# A nanobody against a Fructilactobacillus TetR family regulator

The target is a TetR family transcriptional regulator C-terminal domain-containing protein from Fructilactobacillus.

Target sequence: MNQTDRRVRKTKQAIHASLEHLLQSTSSLEQISVTQICDQADIGRKTFYSHYADKYALMDDFLTDYLDELRITCTNVTDPHDVAKKTAIWVAFFWEHRRFFRLLFADQGPYQFRQKLFDFTYEQFIEKLELPPSAAVRFICHGIDGLINDLVTSQTEPDQTALVQEITRLLQLNLDSLQS

Starting nanobody, numbered sequentially along the chain: EVQLVESGGGLVQPGGSLRLSCAASGVTSDLYLLGWFRQAPGKGREFVATHLDLSFRDRTNYADSVKGRFTISRDNAGNSVYLQMNSLRAEDTAVYYCLFTGLKPGKPPELYLYWGQGTQVTVSS

Here is the predicted structure of the unmutated complex.
């Protein structure tokens, strides 16, 4: 990795650490300005704009990297029928990063981020089954996304074991119905 | 094209230590994940440890069965990963595989995986 690549990575790391810090005390994306991000990251606004057009481009990059992390993490689930293991990984992941996802997927969040999550859910749970488009497929994907939204907006930590068991049962029943 | 070469396996007594190495060659893209998986006779491959390199952070993860005993690390040149295995037990006996996982740009991005040929670790008295 050359020196320019290392500088770009270090700058992005500082920007993302700044956003994570601001999310500890801020409940709305509207309350976070590029100036605040830059001040916390100890960088100039020109440097920020060399990487991102605005704070929404930053949030999209952050979302993409989180979904890529989850995608890679789930590659250790080698049995495609082990829905329970994948569900457990998802619940733990979204709960860990709930402050970020709460902002993106709450009712006031940009629709494009909800669409990106829907596309990811379809990729991860449906796409390999090669099922035709249907209301049932949309029901499953919207159901998963709705439960993720409930999880990340919860004021108290849920019983993750119980939640995983409930979601896994519902997924297995619905998927079995579509393949019979 | 991408090739992964594991080394450092062998026979060791319970309580002993081994250090596994994995050298990657032919890598032309950013490296997102380097890690170790293992396969005991008659079982599927099981996750051991990963080092995940993202554009803005990195993360190490360990299977519960190896936490506190195994340590993953990588060199600054970028394409080698190491697994220090301490306090080895009979149940650690397996073929250990190095894994590289990367992403090709796209909508959606495409995962591509390269596996090493494996190195045998045997824990026996």
């Amino acid at each position: 990795m050359n020196q320019t690549d290392r500088r770009v990575r270090k700058t992005k790391q500082a920007i993302h650490a700044s956003l994570e810090h601001l999310l500890q005390s801020t409940s709305s994306l509207e309350q976070i300005s590029v100036t605040q991000i830059c001040d916390q990251a100890d960088i100039g606004r020109k440097t920020f704009y060399s990487h991102y057009a605005d704070k929404y481009a930053l949030m999209d990059d952050f979302l993409t990297d989180y979904l890529d992390e989850l995608r890679i993490t789930c590659t250790n689930v080698t049995d495609p029928h082990d829905v329970a293991k994948k569900t457990a990984i998802w619940v733990a992941f979204f709960w860990e990063h709930r402050r970020f996802f709460r902002l993106l997927f709450a009712d006031q969040g940009p629709y494009q981020f909800r669409q990106k999550l829907f596309d990811f859910t379809y990729e991860q749970f449906i796409e390999k089954l090669e099922l035709p488009p249907s209301a049932a497929v949309r029901f499953i994907c919207h159901g998963i996304d709705g439960l993720i939204n409930d999880l990340v907006t919860s004021q108290t930590e849920p019983d993750q074991t119980a939640l995983v068991q409930e979601i896994t049962r519902l997924l297995q029943l619905n998927l079995d119905s579509l393949q019979s | 094209e991408v090739q992964l070469v594991e080394s450092g396996g062998g026979l060791v007594q319970p309580g002993g230590s081994l250090r596994l190495s994995c050298a990657a060659s032919g890598v032309t893209s950013d490296l997102y994940l380097l890690g170790w998986f293992r396969q005991a006779p008659g079982k599927g491959r099981e996750f051991v440890a990963t080092h995940l390199d993202l554009s803005f952070r990195d993360r190490t993860n360990y299977a519960d069965s190896v936490k506190g005993r195994f340590t993953i690390s990588r060199d600054n040149a970028g394409n080698s990963v190491y697994l220090q295995m301490n306090s080895l037990r009979a149940e650690d006996t397996a073929v250990y595989y190095c894994l590289f996982t990367g992403l090709k740009p796209g909508k959606p991005p495409e995962l591509y995986l390269y596996w090493g040929q494996g190195t045998q670790v045997t824990v026996s008295s």

All structures and binding outcomes here are computed predictions, and none has been measured in an experiment.

## CDR2 and the surface around target I72

Once S55E is made in design 1, the predicted interaction is about as strong as in the template, the best design so far. In CDR2, serine hydrogen-bonds to target D65. Glutamate keeps a backbone hydrogen bond there and adds a salt bridge to target K12, but binder F47 and F56 lose contact with target N76 and Q13, respectively. Gains and losses may cancel, and the template stays.

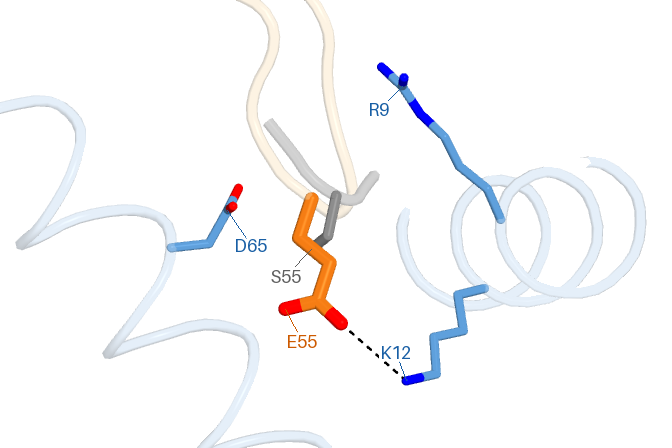
S55E beside target R9, K12 and D65, with the old side chain gray, the new one orange and target residues blue. Only one of the repeated predictions is pictured each time, with dashes for its possible hydrogen bonds; the text goes by what most predictions agree on, which may be fewer bonds.

If the binder undergoes T101A, as in design 2, the complex is predicted to form more readily. The CDR3 threonine rests against target I72, which alanine only grazes. A smaller side chain without a hydroxyl may sit more comfortably beside this hydrophobic residue. Design 2 becomes the template.

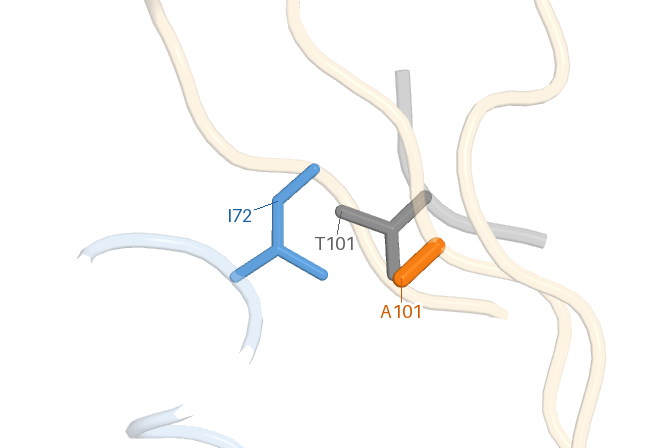
T101A beside target I72.

For design 3, with D53Q, S55Y, R57H and L111F, predicted affinity falls. In the template, binder D53 forms a salt bridge with target R9, and binder R57 with target E20 and E69. Losing both charges may matter, but the variant cannot be placed reliably, and no single change can be blamed.

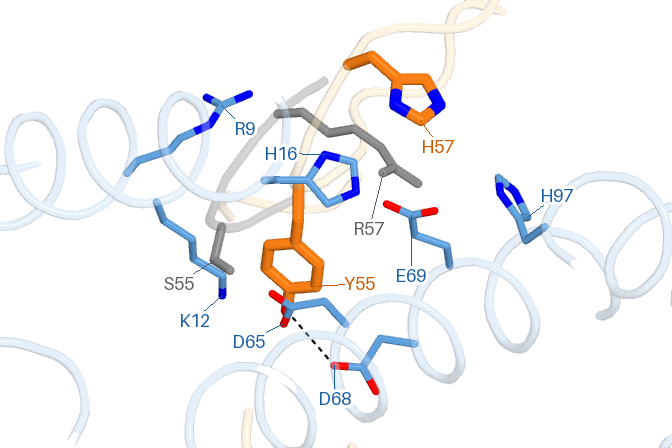
S55Y and R57H among target residues including R9, K12, D65 and E69.

Once F56Y is made in design 4, the modelled interaction strengthens. The CDR2 phenylalanine lies against target K12, Q13, H16 and D65. Tyrosine keeps the ring, trades K12 for target Y66 and hydrogen-bonds to target E69. Its hydroxyl plausibly suits these polar surroundings, and design 4 becomes the template.

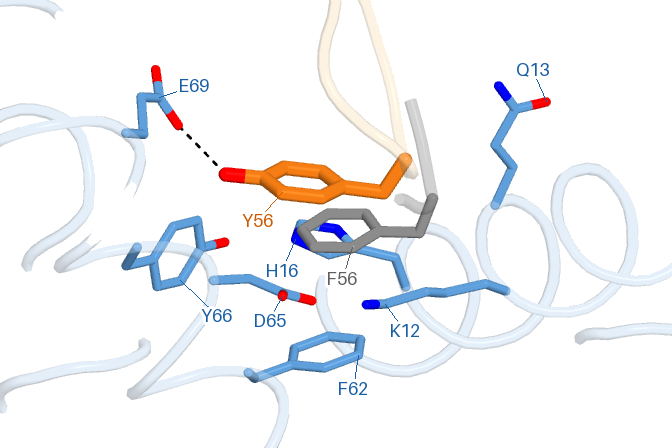
F56Y with target K12, Q13, H16, D65, Y66 and E69.

## CDR1 and its neighbouring loops

With L33G in design 5, the complex is expected to form far more readily. The CDR1 leucine presses against target I72, whereas glycine hardly reaches it, and binder L111 also loses contact with I72. Lost contacts do not explain the gain, though removing bulk may let the nearby loops settle. Design 5 is the new template.

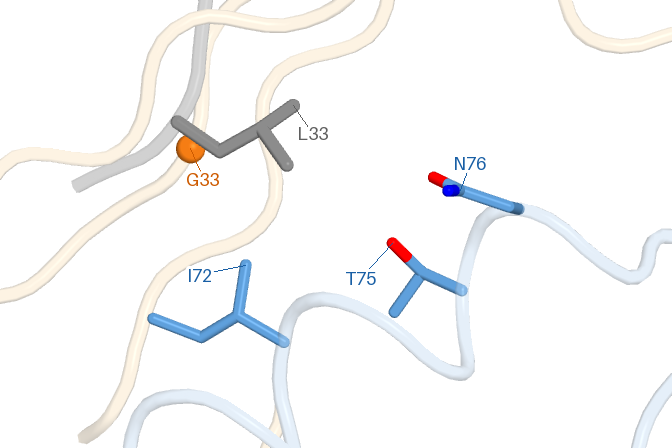
L33G near target I72, T75 and N76.

For D30R in design 6, predicted affinity drops sharply. The CDR1 aspartate has no lasting target contact, but arginine brings a positive charge close to target R9, and binder A101 loses its contact with target T75. Repulsion is a likely cause, showing how a residue outside the contact surface can still matter. The change is dropped.

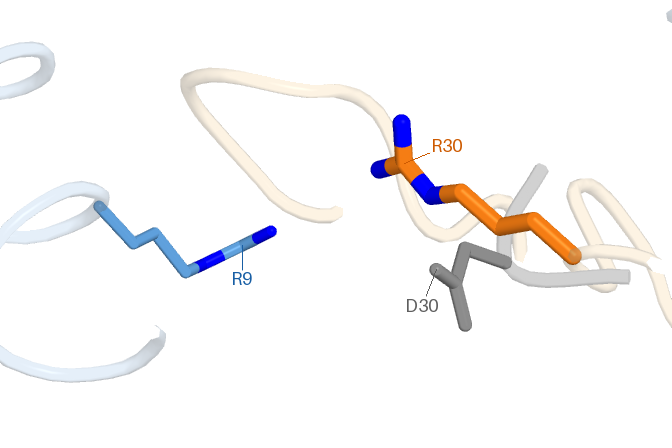
D30R near target R9.

Once T50N, L54Y, Y56E and R57K are made in design 7, the predicted interaction is severely weakened. No dependable binding geometry emerges. These CDR2 changes remove the Y56 ring from target K12, Q13 and H16 and put an acid near target D61 and D65. They also alter the arginine that pairs with target D65 and E69, so several causes are possible.

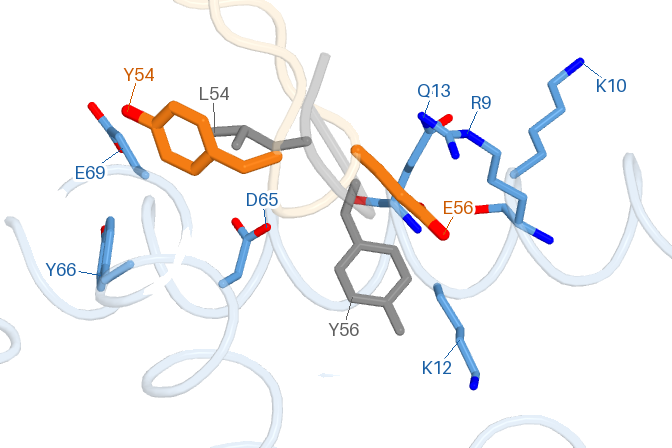
Y56E and L54Y laid onto the earlier design's pose, near target R9, K12, Q13, D65 and E69.

If the binder takes G33D, L54I, L111Y and L113R, as in design 8, the complex is predicted to form far less readily. Its arrangement is uncertain. In the template, both CDR3 leucines lie against target T75, and larger, more polar replacements may fit poorly. Aspartate at binder position 33 would also put a charge beside hydrophobic target I72.

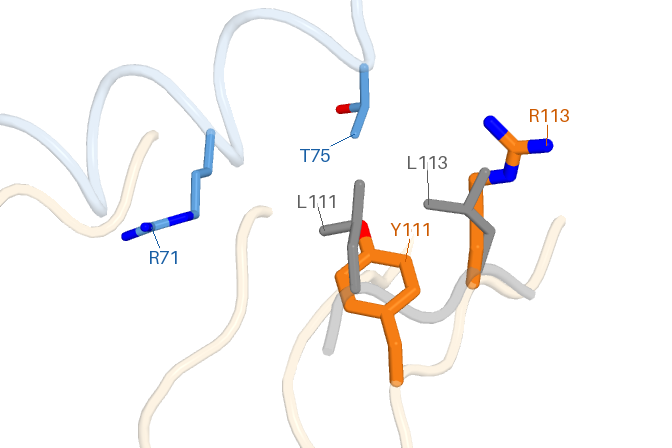
L111Y and L113R laid onto the earlier design's pose, beside target R71 and T75.

For design 9, with G33V, L52R, A101W and L103F, computed affinity is greatly diminished. All four positions face the target helix carrying D68, I72 and T75, and every replacement is larger. Crowding would fit the earlier gains from shrinking binder positions 33 and 101, but there is no trustworthy model of the complex to confirm it.

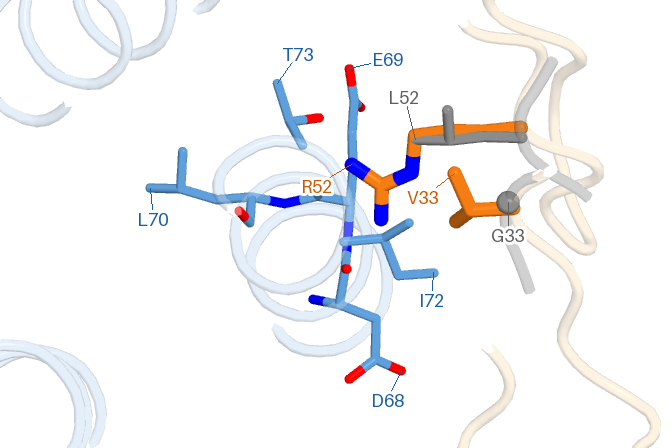
L52R and G33V laid onto the earlier design's pose, near target D68, E69, I72 and T73.

## Contacts with target R9 and the D65 to T75 helix

Once S29F, L34S, S55E and P109R are made in design 10, the modelled interaction is much weaker. The binder finds no settled position. In the template, binder S55 makes backbone hydrogen bonds with target R9 and D65, and binder P109 rests on target R71. The two CDR1 residues make no regular target contact, although L34S could disturb the nanobody's core. Design 5 remains the template.

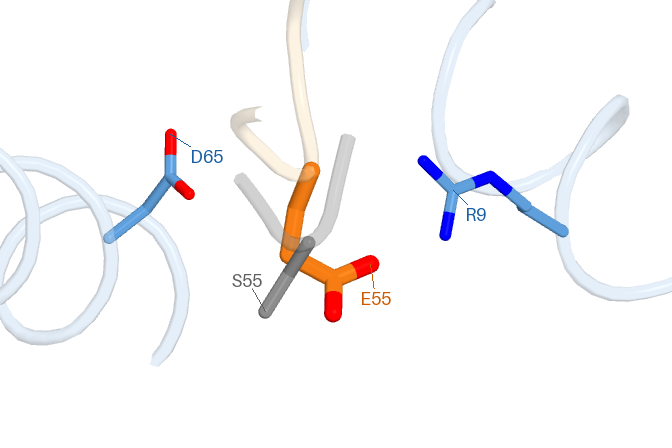
S55E laid onto the earlier design's pose, beside target R9 and D65.

With S55D in design 11, the complex is expected to form less readily. Aspartate keeps the backbone hydrogen bond with target D65 but loses the one with target R9, and new contacts by binder Y56 and R57 do not compensate. Glutamate is tolerated here in design 1, on an earlier template, perhaps because it reaches target K12. The shorter aspartate may simply leave its charge near D65, and it is not kept.

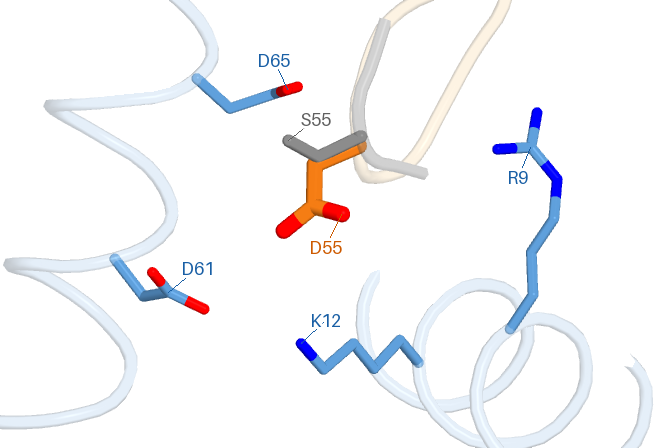
S55D with target R9, K12, D61 and D65.

For design 12, with L52I, K104T, P108S and P109R, predicted affinity improves. In CDR2, isoleucine keeps the leucine's contact with target I72 and adds T73. In CDR3, arginine retains the proline's contact with target R71 and forms a salt bridge with target D68, despite the like charge of R71. Binder position 108 lets go of target E123, and position 104 remains out of contact.

The salt bridge and broader packing are plausible contributors, but neither is tested alone, and P109R also appears in the weaker design 10. All four changes enter the template.

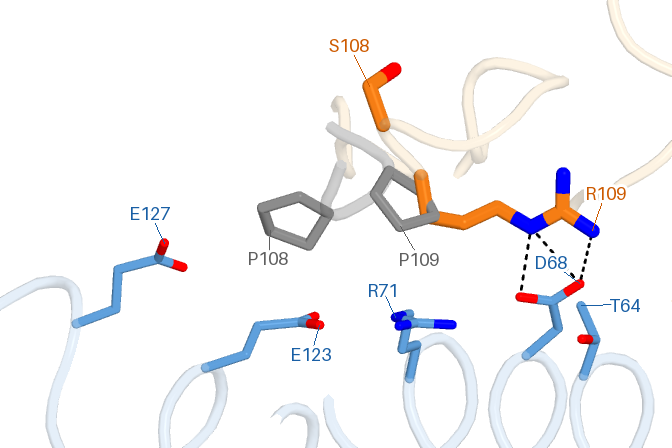
P109R and P108S near target D68, R71 and E123.

Once L54Y, R57V, R59H and L111N are made in design 13, the predicted interaction is badly undermined. The placement of the binder is unclear. In the template, binder R57 pairs with target D65 and E69, and binder R59 with target E69 and E96. Removing both arginines probably leaves this acidic patch without partners, though the two leucine replacements may also contribute.

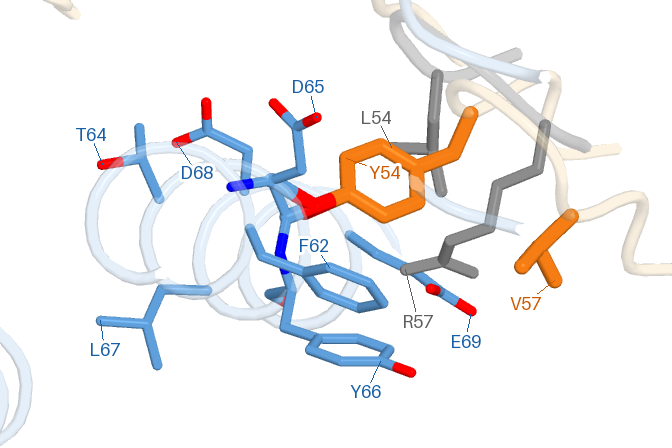
L54Y and R57V beside target D65, Y66, D68 and E69.

If the binder undergoes L54P, as in design 14, the complex is predicted to form far less readily. The CDR2 leucine makes a backbone hydrogen bond with target R9 and lies against D68 and E69, while proline only brushes target Q13. The whole binder shifts: its Y32 gains contacts, but framework residues F37 and F47 leave target N76. Proline's constrained backbone probably distorts the loop, and the template stays.

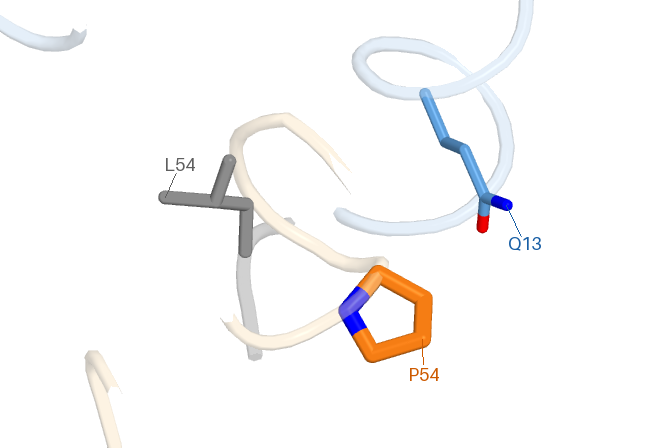
L54P near target Q13, with the old binder laid onto the new pose.

For design 15, with I52N, L54S, Y56K and R59Y, computed affinity falls steeply. No reliable complex is obtained. CDR2 gives up the isoleucine against target I72 and T73, the leucine against D68 and E69, and the arginine paired with E69 and E96. Lysine also replaces a ring that lies beside positively charged target K12. Any of these could be costly.

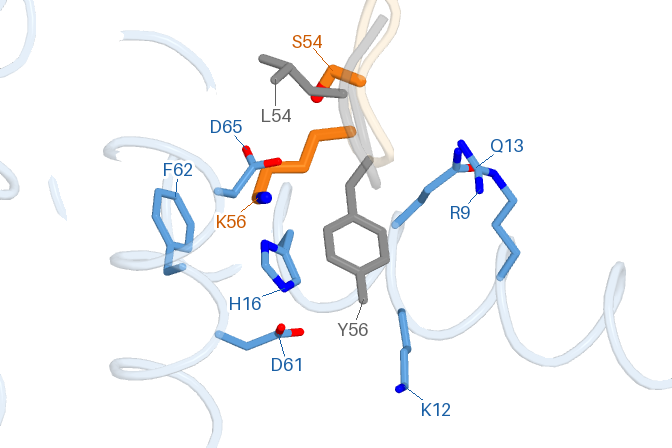
Y56K and L54S laid onto the earlier design's pose, near target R9, K12, Q13, H16 and D65.

Once D30G, R59Y, L99Q and A101T are made in design 16, the modelled interaction weakens greatly. Tyrosine at binder position 59 still touches target E69 but loses the salt bridges to E69 and E96. Threonine at 101 restores bulk against target I72, reversing the change of design 2. Positions 30 and 99 have little target contact before or after. Lost charge pairing and renewed crowding are both plausible, and the changes are discarded.

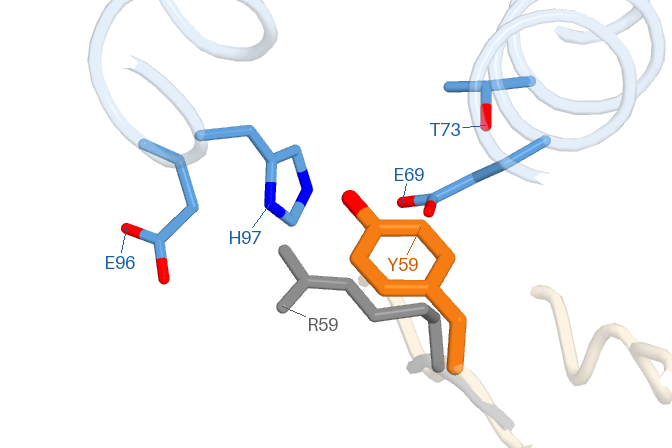
R59Y with target E69, T73, E96 and H97.

With L113P in design 17, the complex is expected to form about as readily as before. The CDR3 leucine lies against target T75, whereas proline makes no persistent contact. This contact appears dispensable, perhaps because binder A101 and L111 also cover T75. The template is unchanged.

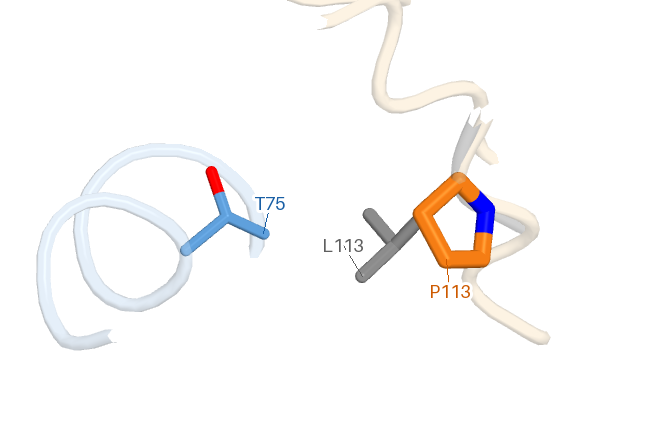
L113P beside target T75.

## The interface as a whole

Design 12 is the best overall, carrying L33G, L52I, F56Y, T101A, K104T, P108S and P109R. It is predicted to bind far better than the starting nanobody, and its interface is modelled with confidence.

Final sequence: EVQLVESGGGLVQPGGSLRLSCAASGVTSDLYGLGWFRQAPGKGREFVATHIDLSYRDRTNYADSVKGRFTISRDNAGNSVYLQMNSLRAEDTAVYYCLFAGLTPGKSRELYLYWGQGTQVTVSS

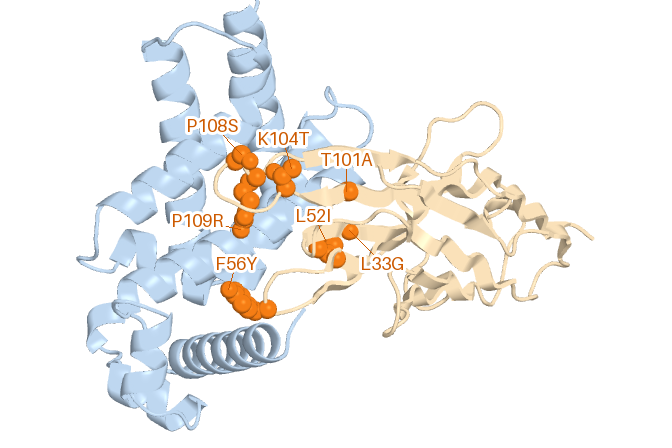
The final complex, with the target pale blue, the binder pale orange and side chains that differ from the start as orange spheres.

The predictions favor a binder that meets the target's acidic patch with positive charge. Binder R57 and R59 pair with target D65, E69 and E96, and binder R109 with target D68, although no single change isolates their contributions. Tyrosine is preferred to phenylalanine at binder position 56, against target K12, Q13 and H16. Binder L54 and S55 hold backbone hydrogen bonds with target R9.

Around target I72 and T75, the predictions favor small residues, with glycine at binder position 33 and alanine at 101. Binder I52, L103 and L111 supply hydrophobic contact along the same helix, while framework F37, F47 and W115 cover target N76 and T78.

The models argue against arginine at binder position 30 near target R9, proline at 54, aspartate at 55 and added bulk at 33 or 101. They also disfavor every tested combination that replaces R57 or R59.